The target was a glutaredoxin domain-containing protein from Candidatus Methanomethylicaceae. Its site centred on a helix bearing both hydrophobic and basic side chains, followed by an acidic stretch.

Target sequence: MDFLRSLDKPLMQDGKCGEKMGKIKLYKSPSCTRCPIAKFILSRVLVTMGLEYEDLVEEKDTEKDSEAMAELLMLDCDKTPVIKLGDVLIKEEETLVERIVREGIENWIAAGRPE

Starting 77-residue minibinder: GPSVIRRVLELAASSERLDIYYERIDTALVEEGSVEGALDVFAELVKDYPQHLDLIRDFIRELFGENYVESFLERLQ

The predicted pose of the binder on its target:
């Protein structure tokens, strides 16, 4: 009897094994007075969900990084802050509303954290 | 280890006395849109609880940036 034979193949059951999940993108700039507030709200929402900001959020500084500004313009946005959750955007004043941010993140997680 | 942001939020939840400061910070930031108002409250918190200076300074740096750290430290004079 081969006792080393695994009863199942749990590595194959993890359908997301080896698949890279997307990150939340926070577009911000040093001149943006709303951006620190949006970051505070985003950070609090993540902590209350038991998640780590540093693991999930990619900050994009649109004044220091021309590629970040180009990305923002390609999204048809020209002002910060913007929170991008896959194809979903939370823009400007919406980023300051905790319920909107929380619901966006909940939906993004439920969708499998799309890029 | 836990991020600076998480550590501050857990600190605020640990005590009714500290949570009152955090509620005032939240009001300044979210309802009034005033980082400067939040710095005033952080300074009051640190004057009452100087053992939290390093953590609060690092929190301000992480969320608001180095220029606001300088403004915060000036309030402690």
């Amino acid at each position: 009897m081969d006792f080393l034979r695994s009863l199942d193949k749990p590595l194959m059951q993890d359908g997301k094994c080896g698949e890279k999940m997307g990150k939340i993108k926070l577009y911000k700039s040093p001149s943006c007075t709303r951006c620190p507030i949006a970051k505070f709200i985003l950070s609090r929402v993540l902590v209350t969900m038991g998640l780590e900001y540093e693991d999930l959020v990619e900050e994009k500084d649109t004044e220091k990084d021309s590629e970040a500004m180009a990305e923002l313009l390609m999204l048809d946005c020209d002002k910060t802050p913007v929170i991008k959750l896959g194809d979903v955007l939370i823009k400007e004043e919406e980023t300051l509303v905790e319920r909107i941010v929380r619901e966006g993140i909940e939906n993004w997680i439920a969708a499998g954290r799309p890029e | 280890g836990p991020s600076v942001i998480r550590r501050v939020l857990e600190l605020a939840a640990s005590s009714e006395r500290l949570d009152i400061y955090y509620e005032r910070i939240d009001t300044a930031l979210v309802e009034e849109g005033s980082v400067e108002g939040a710095l005033d409250v952080f300074a009051e918190l640190v004057k009452d609880y100087p053992q939290h200076l390093d953590l609060i300074r690092d929190f301000i740096r992480e969320l608001f940036g180095e220029n606001y750290v300088e403004s915060f430290l000036e309030r402690l004079q």

All structures and binding outcomes described here were computed, and none was measured. Each candidate was made from, and compared with, the working design, meaning the best binder up to that point.

## Candidate 1: R6→E, G33→A

Binder R6, in helix 1, lay against target V47, formed a salt bridge with E52 and hydrogen-bonded to the L51 backbone. The binder's loop residue G33 grazed target I37. Together, the substitutions made the binder inferior in predicted binding. A33 kept the light contact, but E6 placed a negative charge beside target E52, a likely source of repulsion.

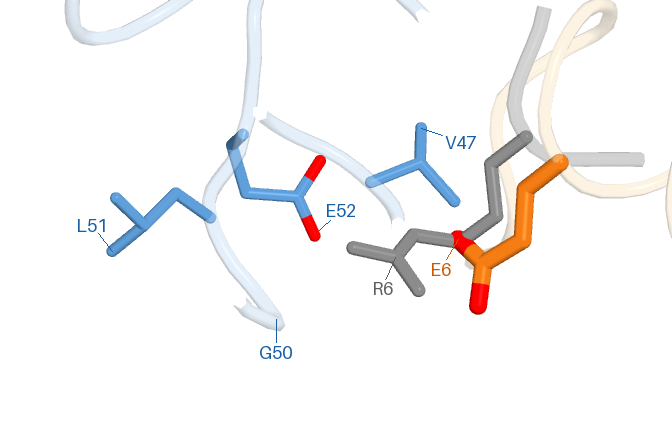
R6→E near target V47, L51 and E52, with the old side chain gray, the new one orange and target residues blue. Only one of the repeated predictions is pictured each time, with dashes for its possible hydrogen bonds; the text goes by what most predictions agree on, which may be fewer bonds.

## Candidate 2: D26→R, L63→V

Binder D26, in helix 2, paired with target R44, while L63, in helix 4, touched target K39 and F40. Predicted binding persisted about unchanged. The salt bridge disappeared, and both new residues contacted target F40. Opposing effects may have cancelled.

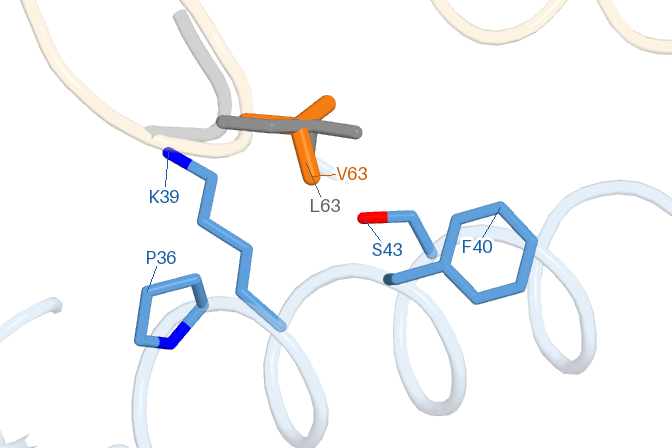
L63→V beside target K39 and F40.

## Candidate 3: L9→F, D19→Q

Binder L9, in helix 1, rested against target R44 and V47; D19, in helix 2, had no consistent partner. Computed binding improved greatly, and this became the working design. F9 retained leucine's contacts and added target F3, F40 and S43, while Q19 reached target L4. The broader aromatic surface plausibly helped, although neither substitution was tested alone.

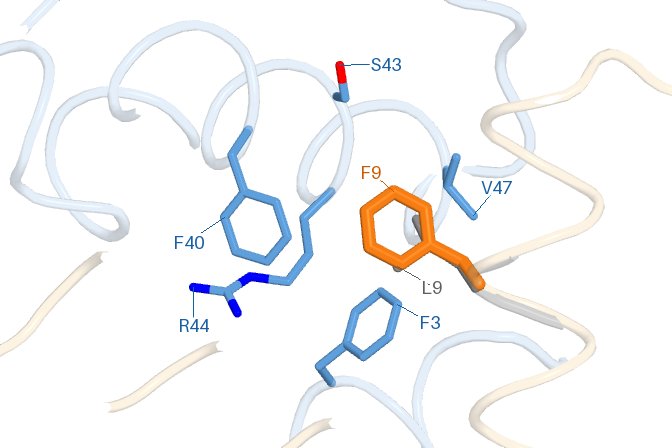
L9→F among target F3, F40, S43, R44 and V47, with the old binder overlaid on the new pose.

## Candidate 4: E10→D

Binder E10, in helix 1, only brushed target L7. With the shorter acid, the modelled hold on the target was essentially unchanged, and the substitution was not kept. D10 made no lasting contact, suggesting that the original one contributed little.

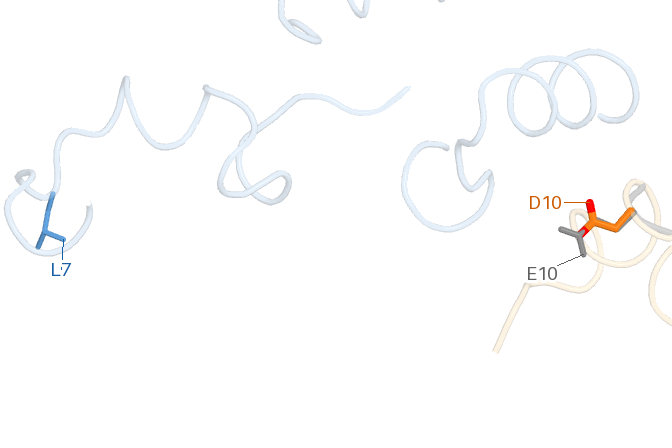
E10→D near target L7.

## Candidate 5: I5→T, R6→H

In binder helix 1, I5 lay against target S43 and Y53, and R6 engaged target L51 and E52. The pair of substitutions severely compromised predicted affinity. T5 merely skimmed target S43 and V47, while H6 hydrogen-bonded to target E52 without the salt bridge or backbone bond. Poorer packing and lost charge pairing could both have contributed.

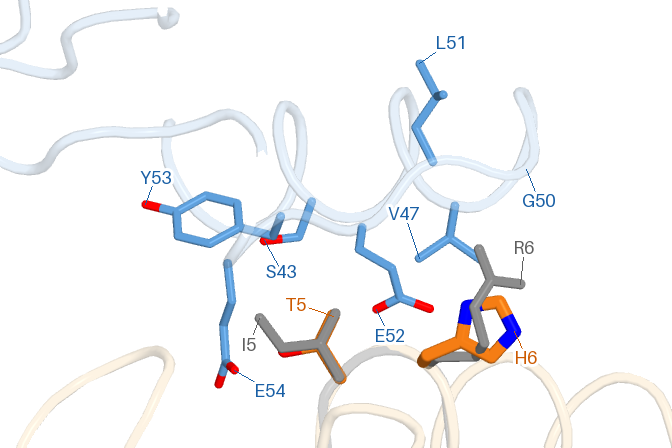
I5→T and R6→H beside target S43, V47, E52 and Y53.

## Candidate 6: I5→E, Y22→Q

Binder I5 contacted target S43 and Y53; Y22, in helix 2, touched target F3 and F40 and hydrogen-bonded to R44. The modelled variant appeared to bind less tightly. E5 lost target Y53 and sat near the like-charged E54, while Q22 scarcely reached target F40 and R44. Repulsion, removal of the aromatic ring, or both may have been responsible.

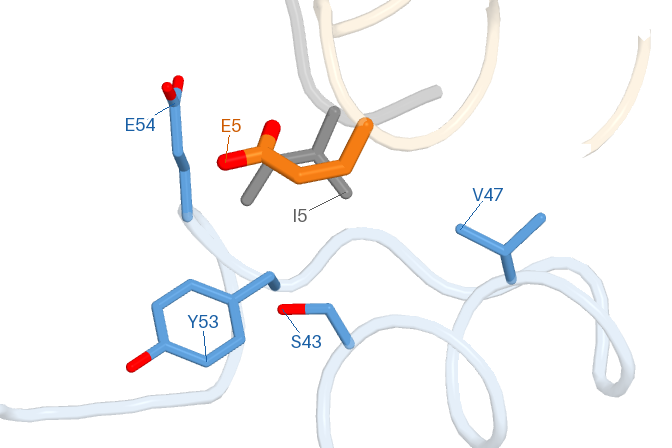
I5→E near target S43, Y53 and E54.

## Candidate 7: D26→K, F64→I

Binder D26 formed the salt bridge with target R44, and F64, in helix 4, covered target P36. In predicted binding, this candidate was far inferior to the working design. No reliable bound arrangement emerged, so contacts could not explain the result. Lysine might have repelled target R44, but arginine had been tolerated here in candidate 2, leaving the loss of F64 also suspect.

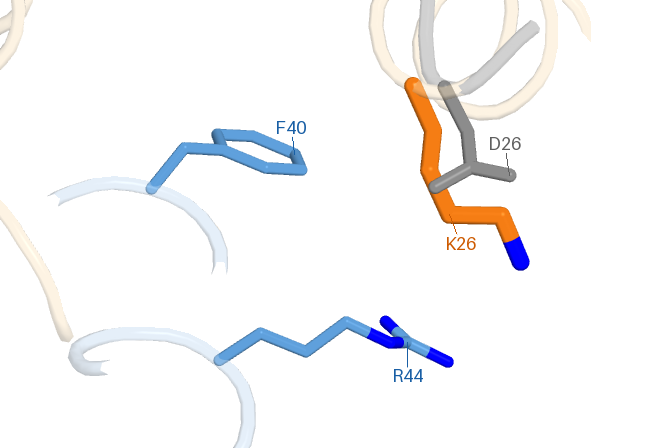
D26→K beside target F40 and R44.

## Candidate 8: D26→E, L29→K

In binder helix 2, D26 paired with target R44 and L29 leaned on target F40. Predicted binding deteriorated sharply, and the complex could not be modelled with confidence. Since glutamate preserved the negative charge, placing lysine against a hydrophobic surface seemed the likelier cause, though the longer acid could also have fitted poorly.

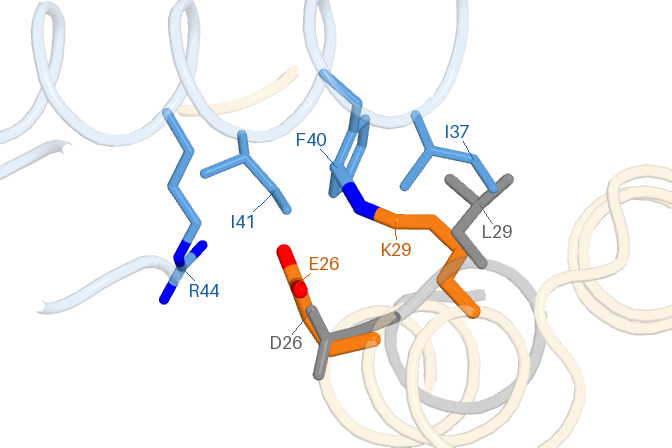
D26→E and L29→K near target I37, F40, I41 and R44.

## Candidate 9: S3→L

Binder S3, in the opening loop, hydrogen-bonded to target E52 and E54. Computed binding weakened. L3 found no stable partner, although binder P2 now touched target E54. The missing hydroxyl probably mattered, because a leucine side chain cannot hydrogen-bond to carboxylates.

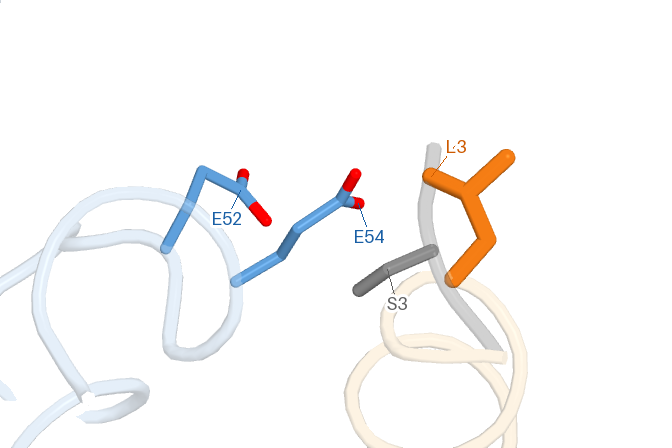
S3→L beside target E52 and E54.

## Candidate 10: R6→D

Binder R6 linked the target's L51 backbone and E52 side chain. With aspartate, the predicted hold was much weaker. Both links vanished, D6 faced target E52, and binder S3 lost its hydrogen bond to that glutamate. Attraction had apparently given way to repulsion.

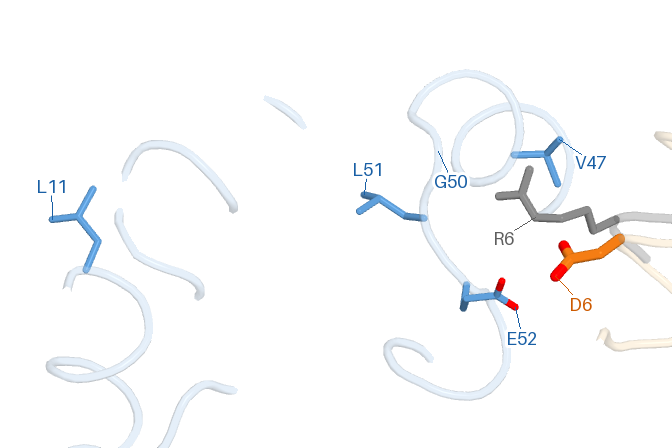
R6→D near target V47, L51 and E52.

## Candidate 11: R6→V

The same arginine, partner to target L51 and E52, was replaced by a small neutral residue. Predicted affinity was greatly reduced. V6 made only glancing contact with target V47 and E52. Losing arginine's reach and polar bonds thus seemed costly even without charge repulsion.

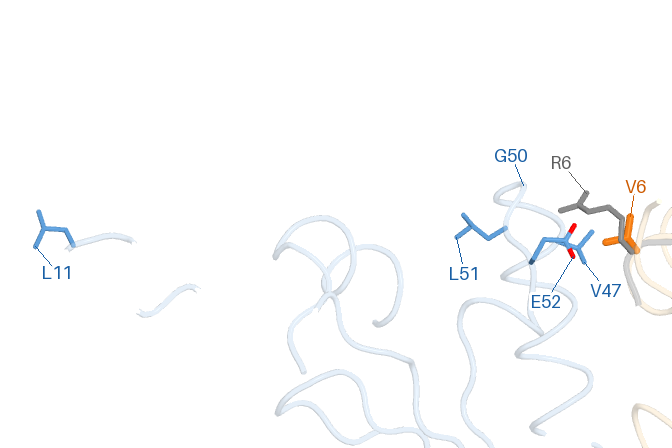
R6→V near target V47, L51 and E52.

## Candidate 12: V8→F

Binder V8, in helix 1, had no persistent target contact. With phenylalanine, the binder was predicted to bind far more tightly and became the working design. F8 only grazed target F40, and binder E62 settled against target K39. These small changes did not explain so large a gain; the ring may have improved packing within the binder.

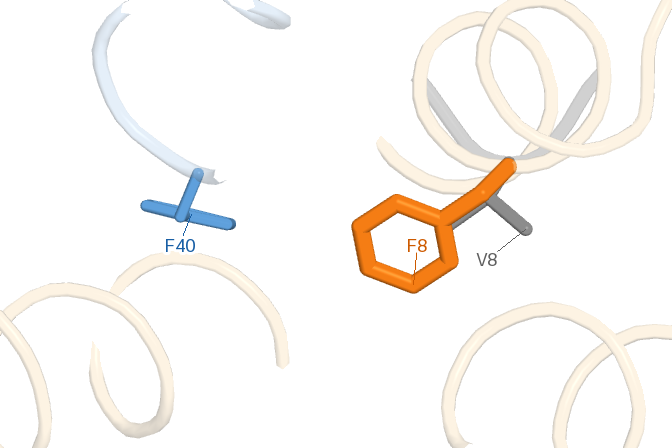
V8→F beside target F40.

## Candidate 13: V30→M

Binder V30, in helix 2, touched target F40 and I41. Methionine left predicted binding on par with the working design and was not retained. M30 kept target I41 but lost F40, suggesting some latitude in hydrophobic shape here.

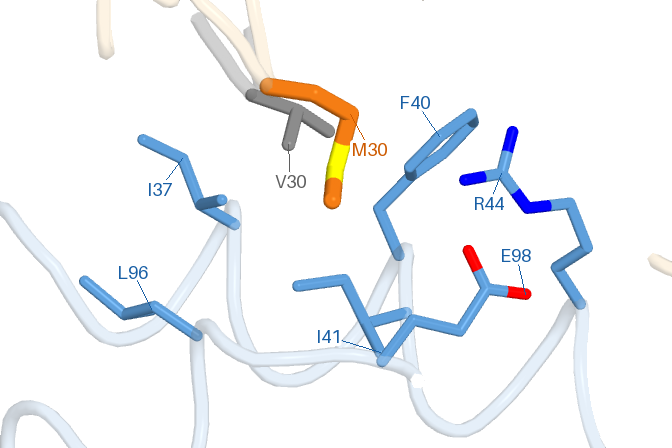
V30→M near target I37, F40, I41 and L96.

## Candidate 14: L63→V

Binder L63, lying against target K39 and F40, was now changed alone. Predicted binding improved, and valine entered the working design. V63 kept both partners, while binder L29 gained target I37 and binder V30 lost target F40. The smaller side chain may have let the helices seat better. Candidate 2 had differed both in background and in carrying D26→R.

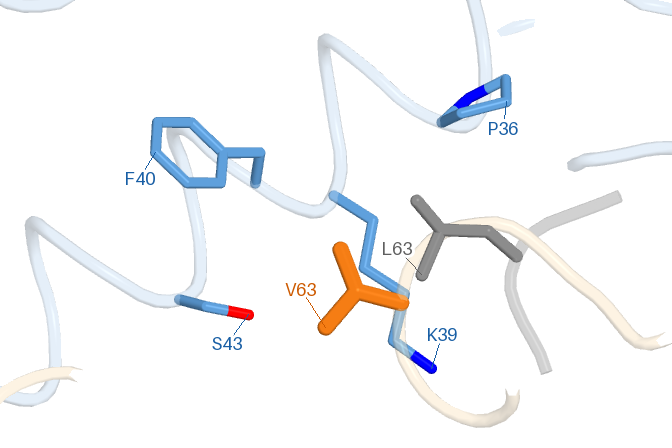
L63→V among target P36, K39, F40 and S43.

## Candidate 15: R6→Y, V35→E

Binder R6 held target L51 and E52, while V35, in helix 3, rested on target P36. Computed binding weakened markedly. Y6 lay against target V47 without arginine's polar bonds, and E35 traded target P36 for faint contacts with T33 and I37. Earlier results implicated the loss of arginine, but the new acid may have added to the cost.

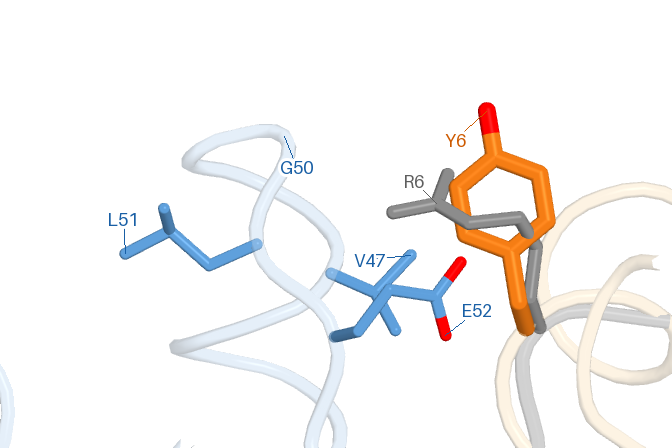
R6→Y beside target V47, L51 and E52.

## Candidate 16: V63→W

Binder V63 sat against target K39 and F40. With tryptophan, the modelled hold was far weaker. W63 additionally reached target S43 and Y53, but binder I5 lost target Y53 and binder R6 lost its bond to the target's L51 backbone. The bulky ring probably gained its contacts at the expense of helix 1.

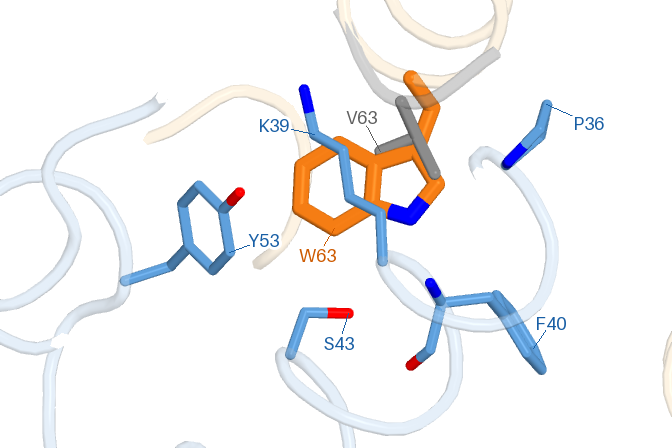
V63→W among target K39, F40, S43 and Y53.

## The resulting design

Candidate 14 was the best overall. It carried V8→F, L9→F, D19→Q and L63→V, with a confidently modelled interface and far better predicted binding than the start.

Final sequence: GPSVIRRFFELAASSERLQIYYERIDTALVEEGSVEGALDVFAELVKDYPQHLDLIRDFIREVFGENYVESFLERLQ

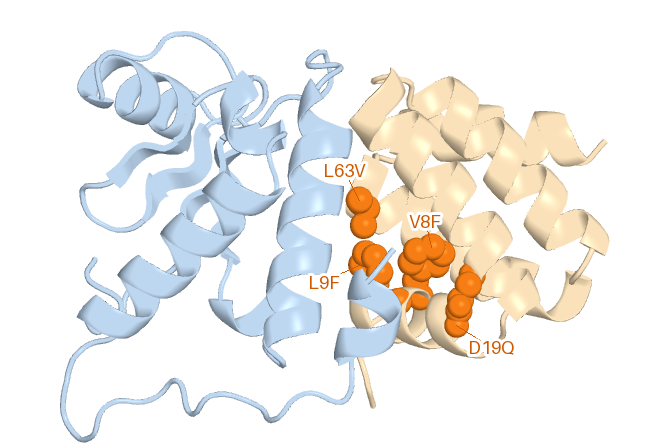
The final complex, with the target pale blue, the binder pale orange and side chains differing from the start as orange spheres.

The predictions favored a hydrophobic face around target F40, built from binder F9, L29, F59 and a compact V63, with an aromatic F8 alongside; F9's benefit was seen only together with Q19. Nonpolar binder residues extended this face, with I5 against target S43 and Y53, V30 against target I41, and V35 and F64 against target P36.

Around it, they favored complementary polar groups, most clearly binder R6 for target E52 and the L51 backbone, along with serine at position 3. Binder Y22 and D26 engaged target R44, and binder E62 paired with target K39, though none was tested alone. The predictions argued against replacing R6 or placing tryptophan at position 63 and, less certainly because those substitutions came in pairs, against charges at positions 5, 29 and 35.